# A nanobody against RNA polymerase subunit Rpo6

The target is DNA-directed RNA polymerase subunit Rpo6 from the TACK group.

Target sequence: MSKGNTSSSKFQVKIGPPWLTRFEKARILGIRALQISFGAPVLIPVEESENIDAIKIAERELEMGVLPIVIVRWTPEGRVQDIPLKFLKLSPP

Starting nanobody, numbered sequentially along its chain: QVQLQESGGGLVQAGGSLRLSCAASGRISDLYLVGWFRQAPGKEREFVTAISGSGGSTNYADSVKGRFTISRDNAKNTAYLQMNSLKPEDTAVYYCAGFTLYIYSNGPDPLYWGQGTQVTVSS

Backbone model:
Amino acid sequence: MSKGNTSSSKFQVKIGPPWLTRFEKARILGIRALQISFGAPVLIPVEESENIDAIKIAERELEMGVLPIVIVRWTPEGRVQDIPLKFLKLSPP
Amino acid sequence: QVQLQESGGGLVQAGGSLRLSCAASGRISDLYLVGWFRQAPGKEREFVTAISGSGGSTNYADSVKGRFTISRDNAKNTAYLQMNSLKPEDTAVYYCAGFTLYIYSNGPDPLYWGQGTQVTVSS
């Protein structure tokens, strides 16, 4: 990982598409739901009137952009990029 | 890769106290969430408490609120569980667990477990 400034305005996705892939989304949601089931603090307001499961909470957190997650992409040739989730679109165009 | 090792378990009388330690090797500063879980004989593993990294946020299972306190010392690569006012119902193997912020698209899961330490509370 380079020693660059990751909060700069010129972040570029160099490996894979500029959006969160369906596989990556599924992993994020599964891992976050597991954290929530383990009692991790929820990062959004949650209404008790709904029967709220951990996956639905994780989906809302992802949509609200509050997850401080870094996606790591790599290629068989040995290229690696750490991509803060905030720099990925949530859906393909 | 982070490896976790618990210590500090043992036998204690009801009403007593114990302090568990979870020593990390590797990059504990990468851990977003560090927590403690426990498993009594014949029961499923259950959540006890967790603490977030730099945010200092904590969460506790209702059964331990007011009696247990989680903390972490990133400089020492260690998380702690202070257990006070222990009850026989707290008897279990206690596990440390950690999550990183880094999620590999096609790599290992970001969840790490320790080996466990036995806590036995006699009446």

Each complex is a computer model, and each binding outcome is a prediction drawn from it rather than a measurement.

## CDR3 near the target's Arg27

The first step, G107A in CDR3, comes out behind the starting design in the prediction. The backbone of the binder's Gly107 hydrogen-bonds to the target's Arg27. With alanine, the model cannot place the binder reliably, so the change is dropped.

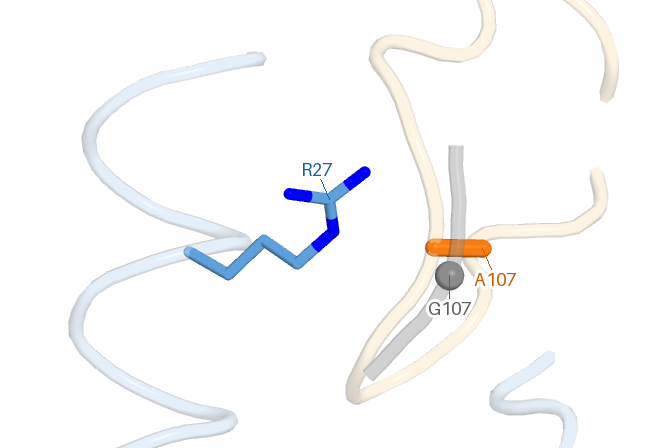
G107A beside the target's Arg27, with the old side chain in gray, the new one in orange and target residues in blue. The close-ups each come from a single predicted structure, whose polar contacts are dashed; the text goes by what most predictions agree on, which may be fewer bonds.

Pairing G107L with P110L is expected to hurt. The changes replace the glycine at the target's Arg27 and a proline resting on its Ile31. The pose is again uncertain, and neither leucine can be blamed separately.

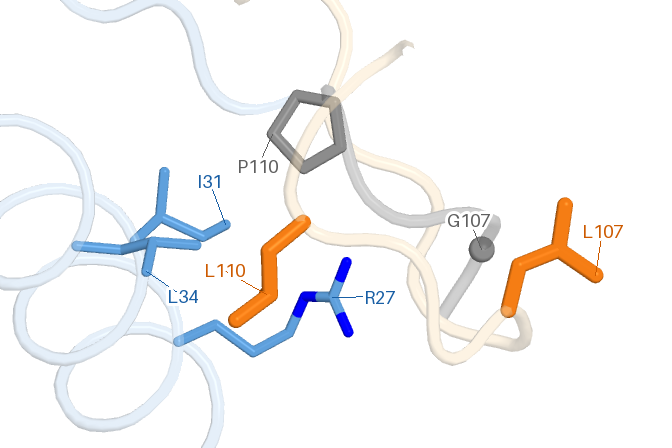
G107L and P110L, laid onto the earlier design's pose, with the target's Arg27, Ile31 and Leu34.

## CDR1 and CDR3 along the target's helix and strands

Y32T in CDR1 scores about level with the start and is not kept. The tyrosine lies against the target's Gln35 and Pro68, but the threonine variant has no dependable pose, so contacts cannot explain the tie.

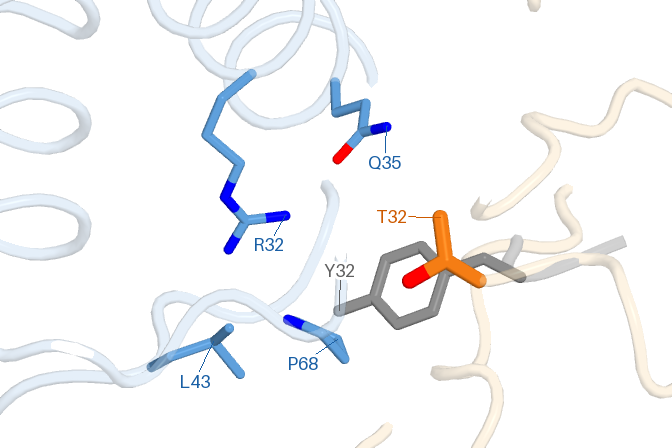
Y32T with the target's Arg32, Gln35, Leu43 and Pro68.

G107W is predicted to impair binding, and it too leaves the pose unresolved. Since small and large replacements both fall behind, the loop may need glycine's backbone freedom to reach the target's Arg27.

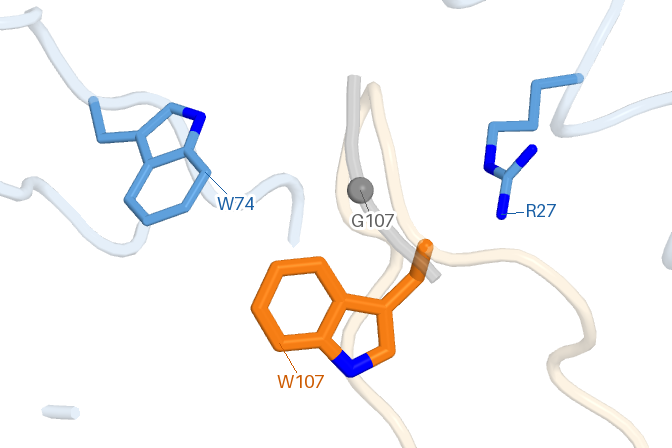
G107W with the target's Arg27 and Trp74.

Y102W in CDR3 makes little predicted difference. Tyrosine covers the target's strand residues Val70, Val72 and Asp82, while tryptophan touches only the valines. A larger ring seems to offer nothing here, and tyrosine stays.

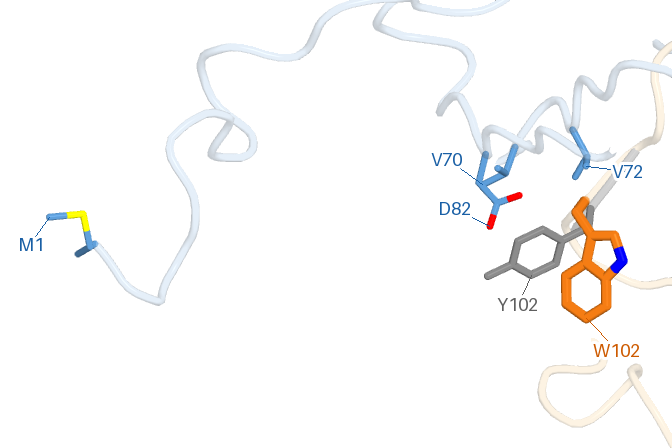
Y102W with the target's Met1, Val70, Val72 and Asp82.

## The target's Gly39 loop and Asp82

N59S in CDR2 also scores about even and is set aside. Asparagine hydrogen-bonds to the backbone of the target's Gly39, which the shorter serine only grazes. That bond appears dispensable in this design.

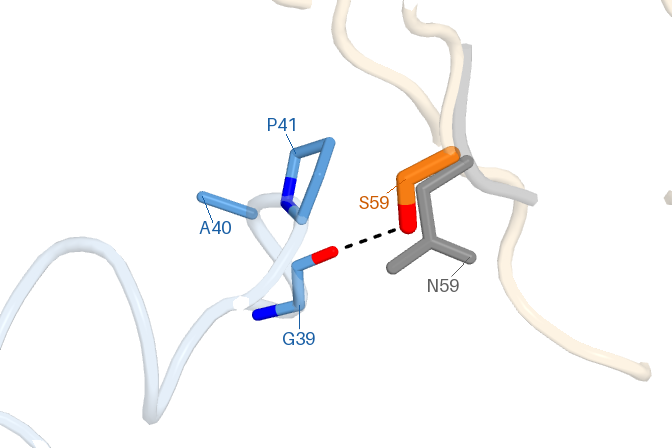
N59S with the target's Gly39, Ala40 and Pro41.

Y102K comes out ahead in the prediction. Like tyrosine, lysine lies across the target's Val70 and Val72, but it also forms a salt bridge with Asp82. A greasy stem with a positive tip probably suits this patch better than either ring. The best design so far now carries Lys102.

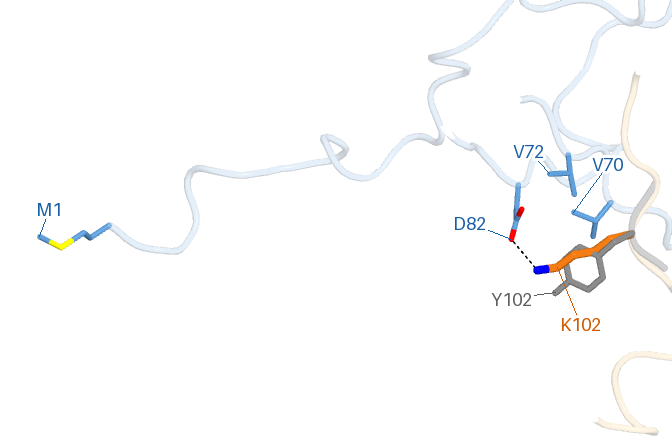
Y102K with the target's Met1, Val70, Val72 and Asp82.

N59L scores far below that design and has no reliable pose. Leucine cannot hydrogen-bond to the target's Gly39, but serine gives up that bond harmlessly. A branched, nonpolar group may simply fit poorly against this polar backbone.

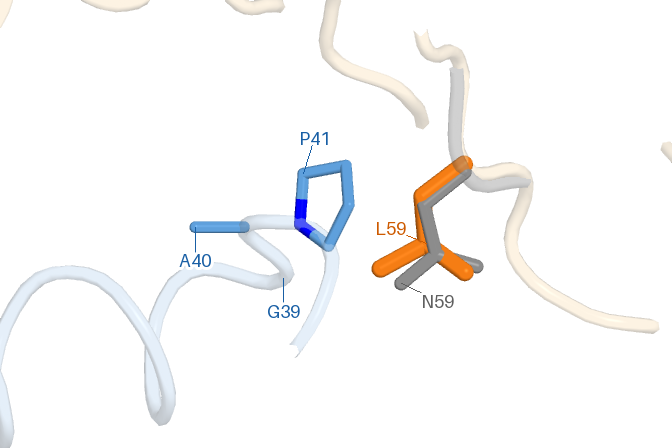
N59L, laid onto the earlier design's pose, with the target's Gly39, Ala40 and Pro41.

S52F in CDR2 is predicted to improve binding and is carried forward. Serine has no lasting contact, whereas phenylalanine spreads over the target's Gly39, Ala40 and Pro41. Covering this loop apparently outweighs the packing lost elsewhere: the binder's Leu33, Leu101 and Leu111 leave the target's Ala40, Pro68 and Phe38, respectively.

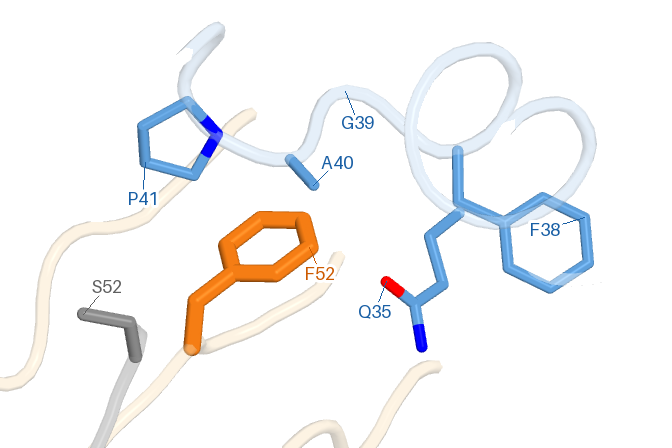
S52F with the target's Gln35, Phe38, Gly39, Ala40 and Pro41.

## The target's Glu24, Phe38 and Trp74

Together, Y32F and S105G come out behind in the prediction. Phenylalanine keeps the tyrosine's contact with the target's Gln35. Glycine, however, loses the serine's hydrogen bonds to the target's Glu24 and the backbone of Val72, and the binder's Asn106 loses a backbone bond to Trp74. This loosening of CDR3 is the likelier cause, although the changes are not tested apart.

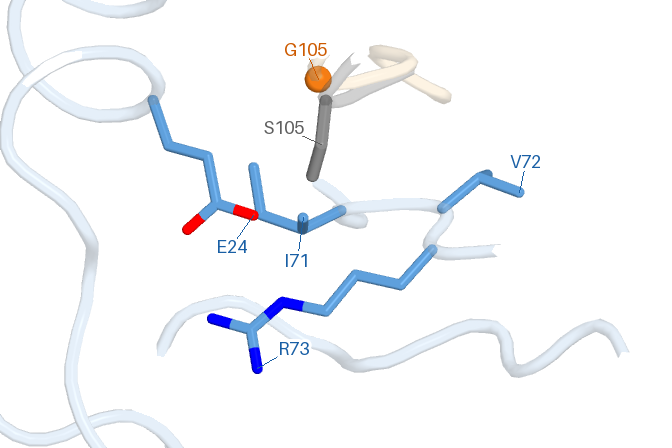
S105G with the target's Glu24, Ile71, Val72 and Arg73.

L33M in CDR1 is expected to help greatly and joins the best design so far. Leucine touches the target's Gln35 and Phe38, and methionine only Phe38. Meanwhile the binder's Phe52 gains contact with Phe38, Ser57 with Pro41, and Asn106 hydrogen-bonds to Trp74. The flexible, unbranched methionine may let its neighbors settle more closely.

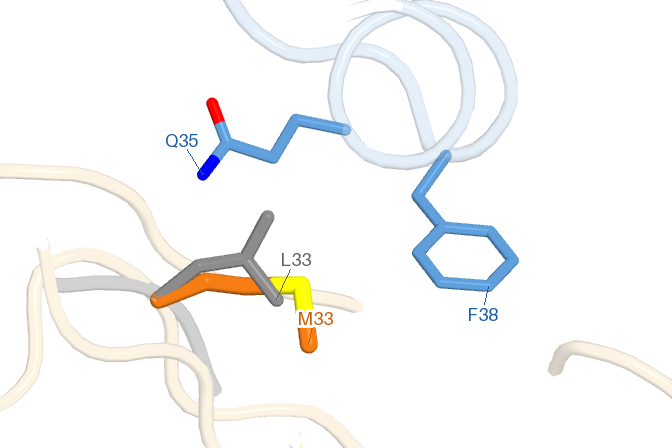
L33M with the target's Gln35 and Phe38.

The pair M33V and N106V scores far below the best design so far. Val33 touches the target's Gln35 instead of Phe38. Val106 still lies against the target's Trp74 but can hydrogen-bond only through its backbone. New packing by the binder's Leu101 on Pro68 and Ile103 on Arg27 evidently does not compensate, and either change could be responsible.

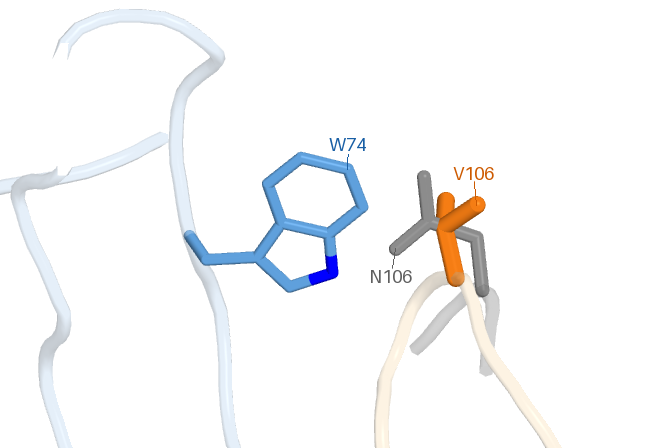
N106V with the target's Trp74.

Combining F52M with D109S is predicted to impair binding severely. Phe52 spans the target's Phe38 through Pro41, while methionine reaches only Pro41. Ser109 lacks the aspartate's salt bridge to the target's Arg27. The binder's Asn59 and Asn106 also lose their bonds to Phe38 and Trp74, though its Tyr32 and Met33 gain contacts. The cost cannot be divided between the changes.

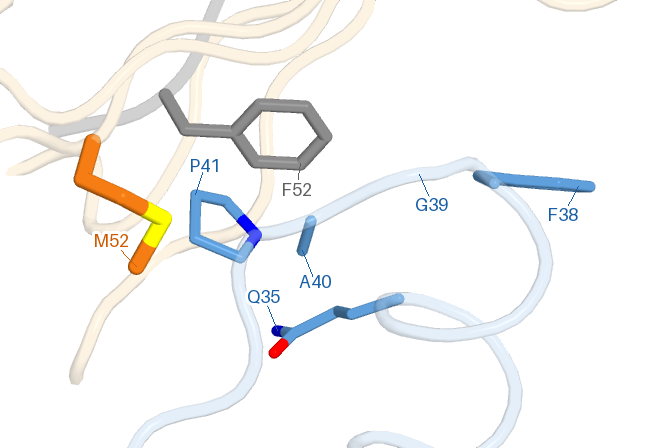
F52M with the target's Gln35, Phe38, Gly39, Ala40 and Pro41.

## CDR3 beside the target's Val70 and Ile31

L101S is expected to hurt. Leu101 pairs backbone to backbone with the target's Val70, but serine hardly reaches it, and the binder's Asn106 lets go of Trp74. Serine has the same backbone groups, so the leucine side chain presumably helps hold CDR3 in position.

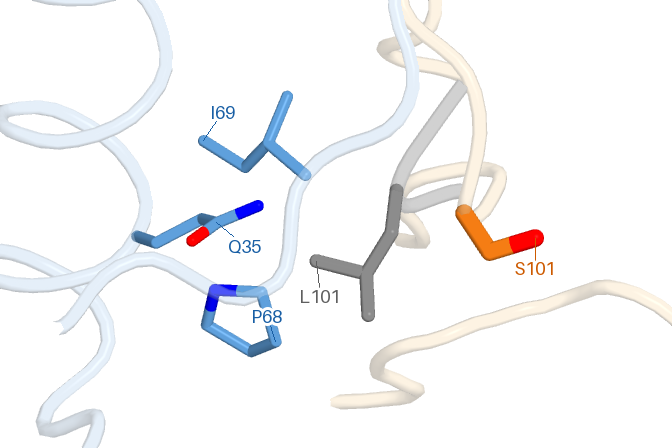
L101S with the target's Gln35, Pro68 and Ile69.

F99I with N106I comes out ahead in the prediction, and both are kept. Ile99 retains contact with the target's Ile31 and Gln35 but gives up the phenylalanine's reach to Leu34 and Phe38. Ile106 holds the target's Trp74 only by a backbone hydrogen bond. The binder's Ile103 trades Ile31 for Arg27, and its Asp109 loses the salt bridge. These contacts do not explain the gain, and neither change can take sole credit.

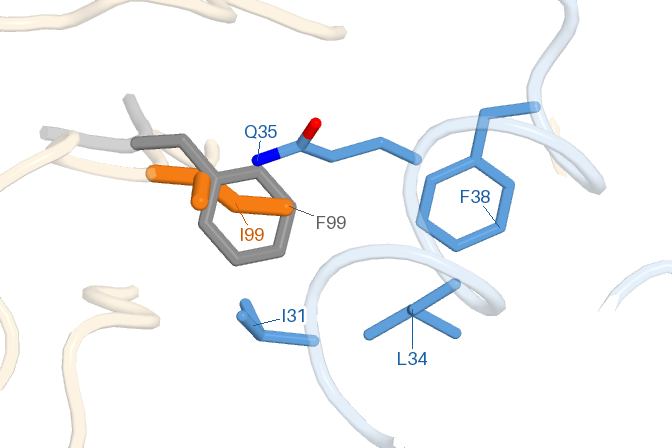
F99I with the target's Ile31, Leu34, Gln35 and Phe38.

## CDR2 over the target's Phe38 and Gly39

The reversion F52S scores far below the best design so far. Serine leaves the target's Phe38 through Pro41 without the ring's cover, while the binder's Ser57 loses Pro41 and its Asn59 loses a hydrogen bond to the Phe38 backbone. The salt bridge from the binder's Asp109 returns without rescuing the result. This single change points to Phe52 as an anchor.

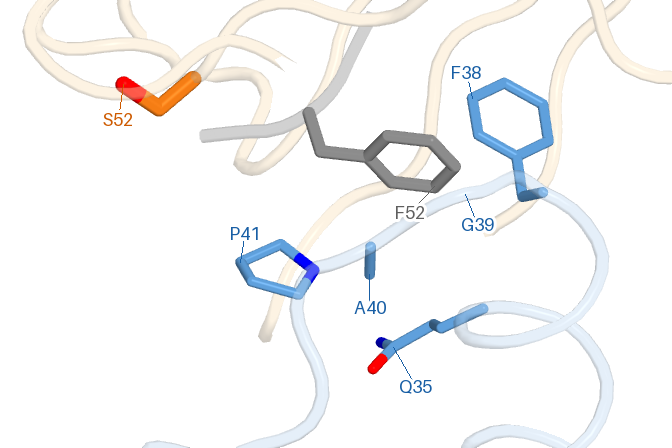
F52S with the target's Gln35, Phe38, Gly39, Ala40 and Pro41.

N59D is predicted to impair binding. Aspartate still touches the target's Gly39 but loses the asparagine's packing and hydrogen bond at Phe38, while the Asp109 salt bridge reappears. A negative side chain that cannot donate a hydrogen bond is probably a poor partner for backbone carbonyls, so asparagine stays.

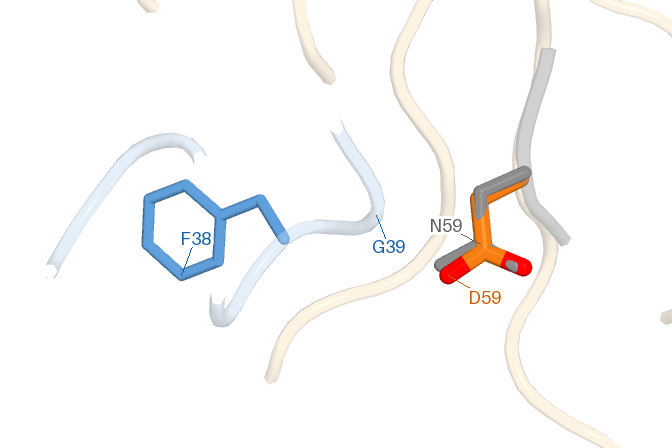
N59D with the target's Phe38 and Gly39.

## The whole interface

The best design overall carries L33M, S52F, F99I, Y102K and N106I. It comes out far ahead of the start in the prediction, with a confidently modeled interface.

Final sequence: QVQLQESGGGLVQAGGSLRLSCAASGRISDLYMVGWFRQAPGKEREFVTAIFGSGGSTNYADSVKGRFTISRDNAKNTAYLQMNSLKPEDTAVYYCAGITLKIYSIGPDPLYWGQGTQVTVSS

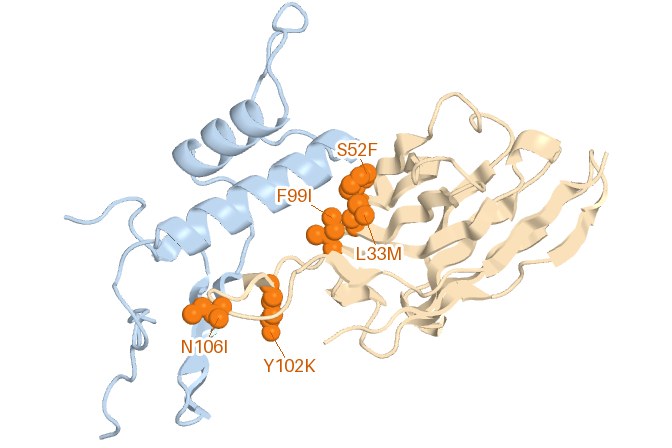
The final complex, with the target in pale blue, the binder in pale orange and the side chains that differ from the start as orange spheres.

The predictions favor a binder that grips two regions. At the target's Phe38 through Pro41, they favor an aromatic ring at binder position 52 and a flexible methionine at 33, with the framework's Phe37 and Phe47 also surrounding Phe38. Position 59 does best with a modest, neutral polar side chain rather than leucine or aspartate.

Along the target's Val70 and Val72, they favor backbone pairing through the binder's Leu101, Ile103 and Ser105, the last also bonding to the target's Glu24. Position 102 benefits from a long, positive side chain that crosses the valines to the target's Asp82. Isoleucines at 99 and 106 are supported only as a pair, and the salt bridge from Asp109 appears optional. The predictions argue against shrinking the binder's Phe52 or Leu101 to serine, and against adding a side chain at Gly107.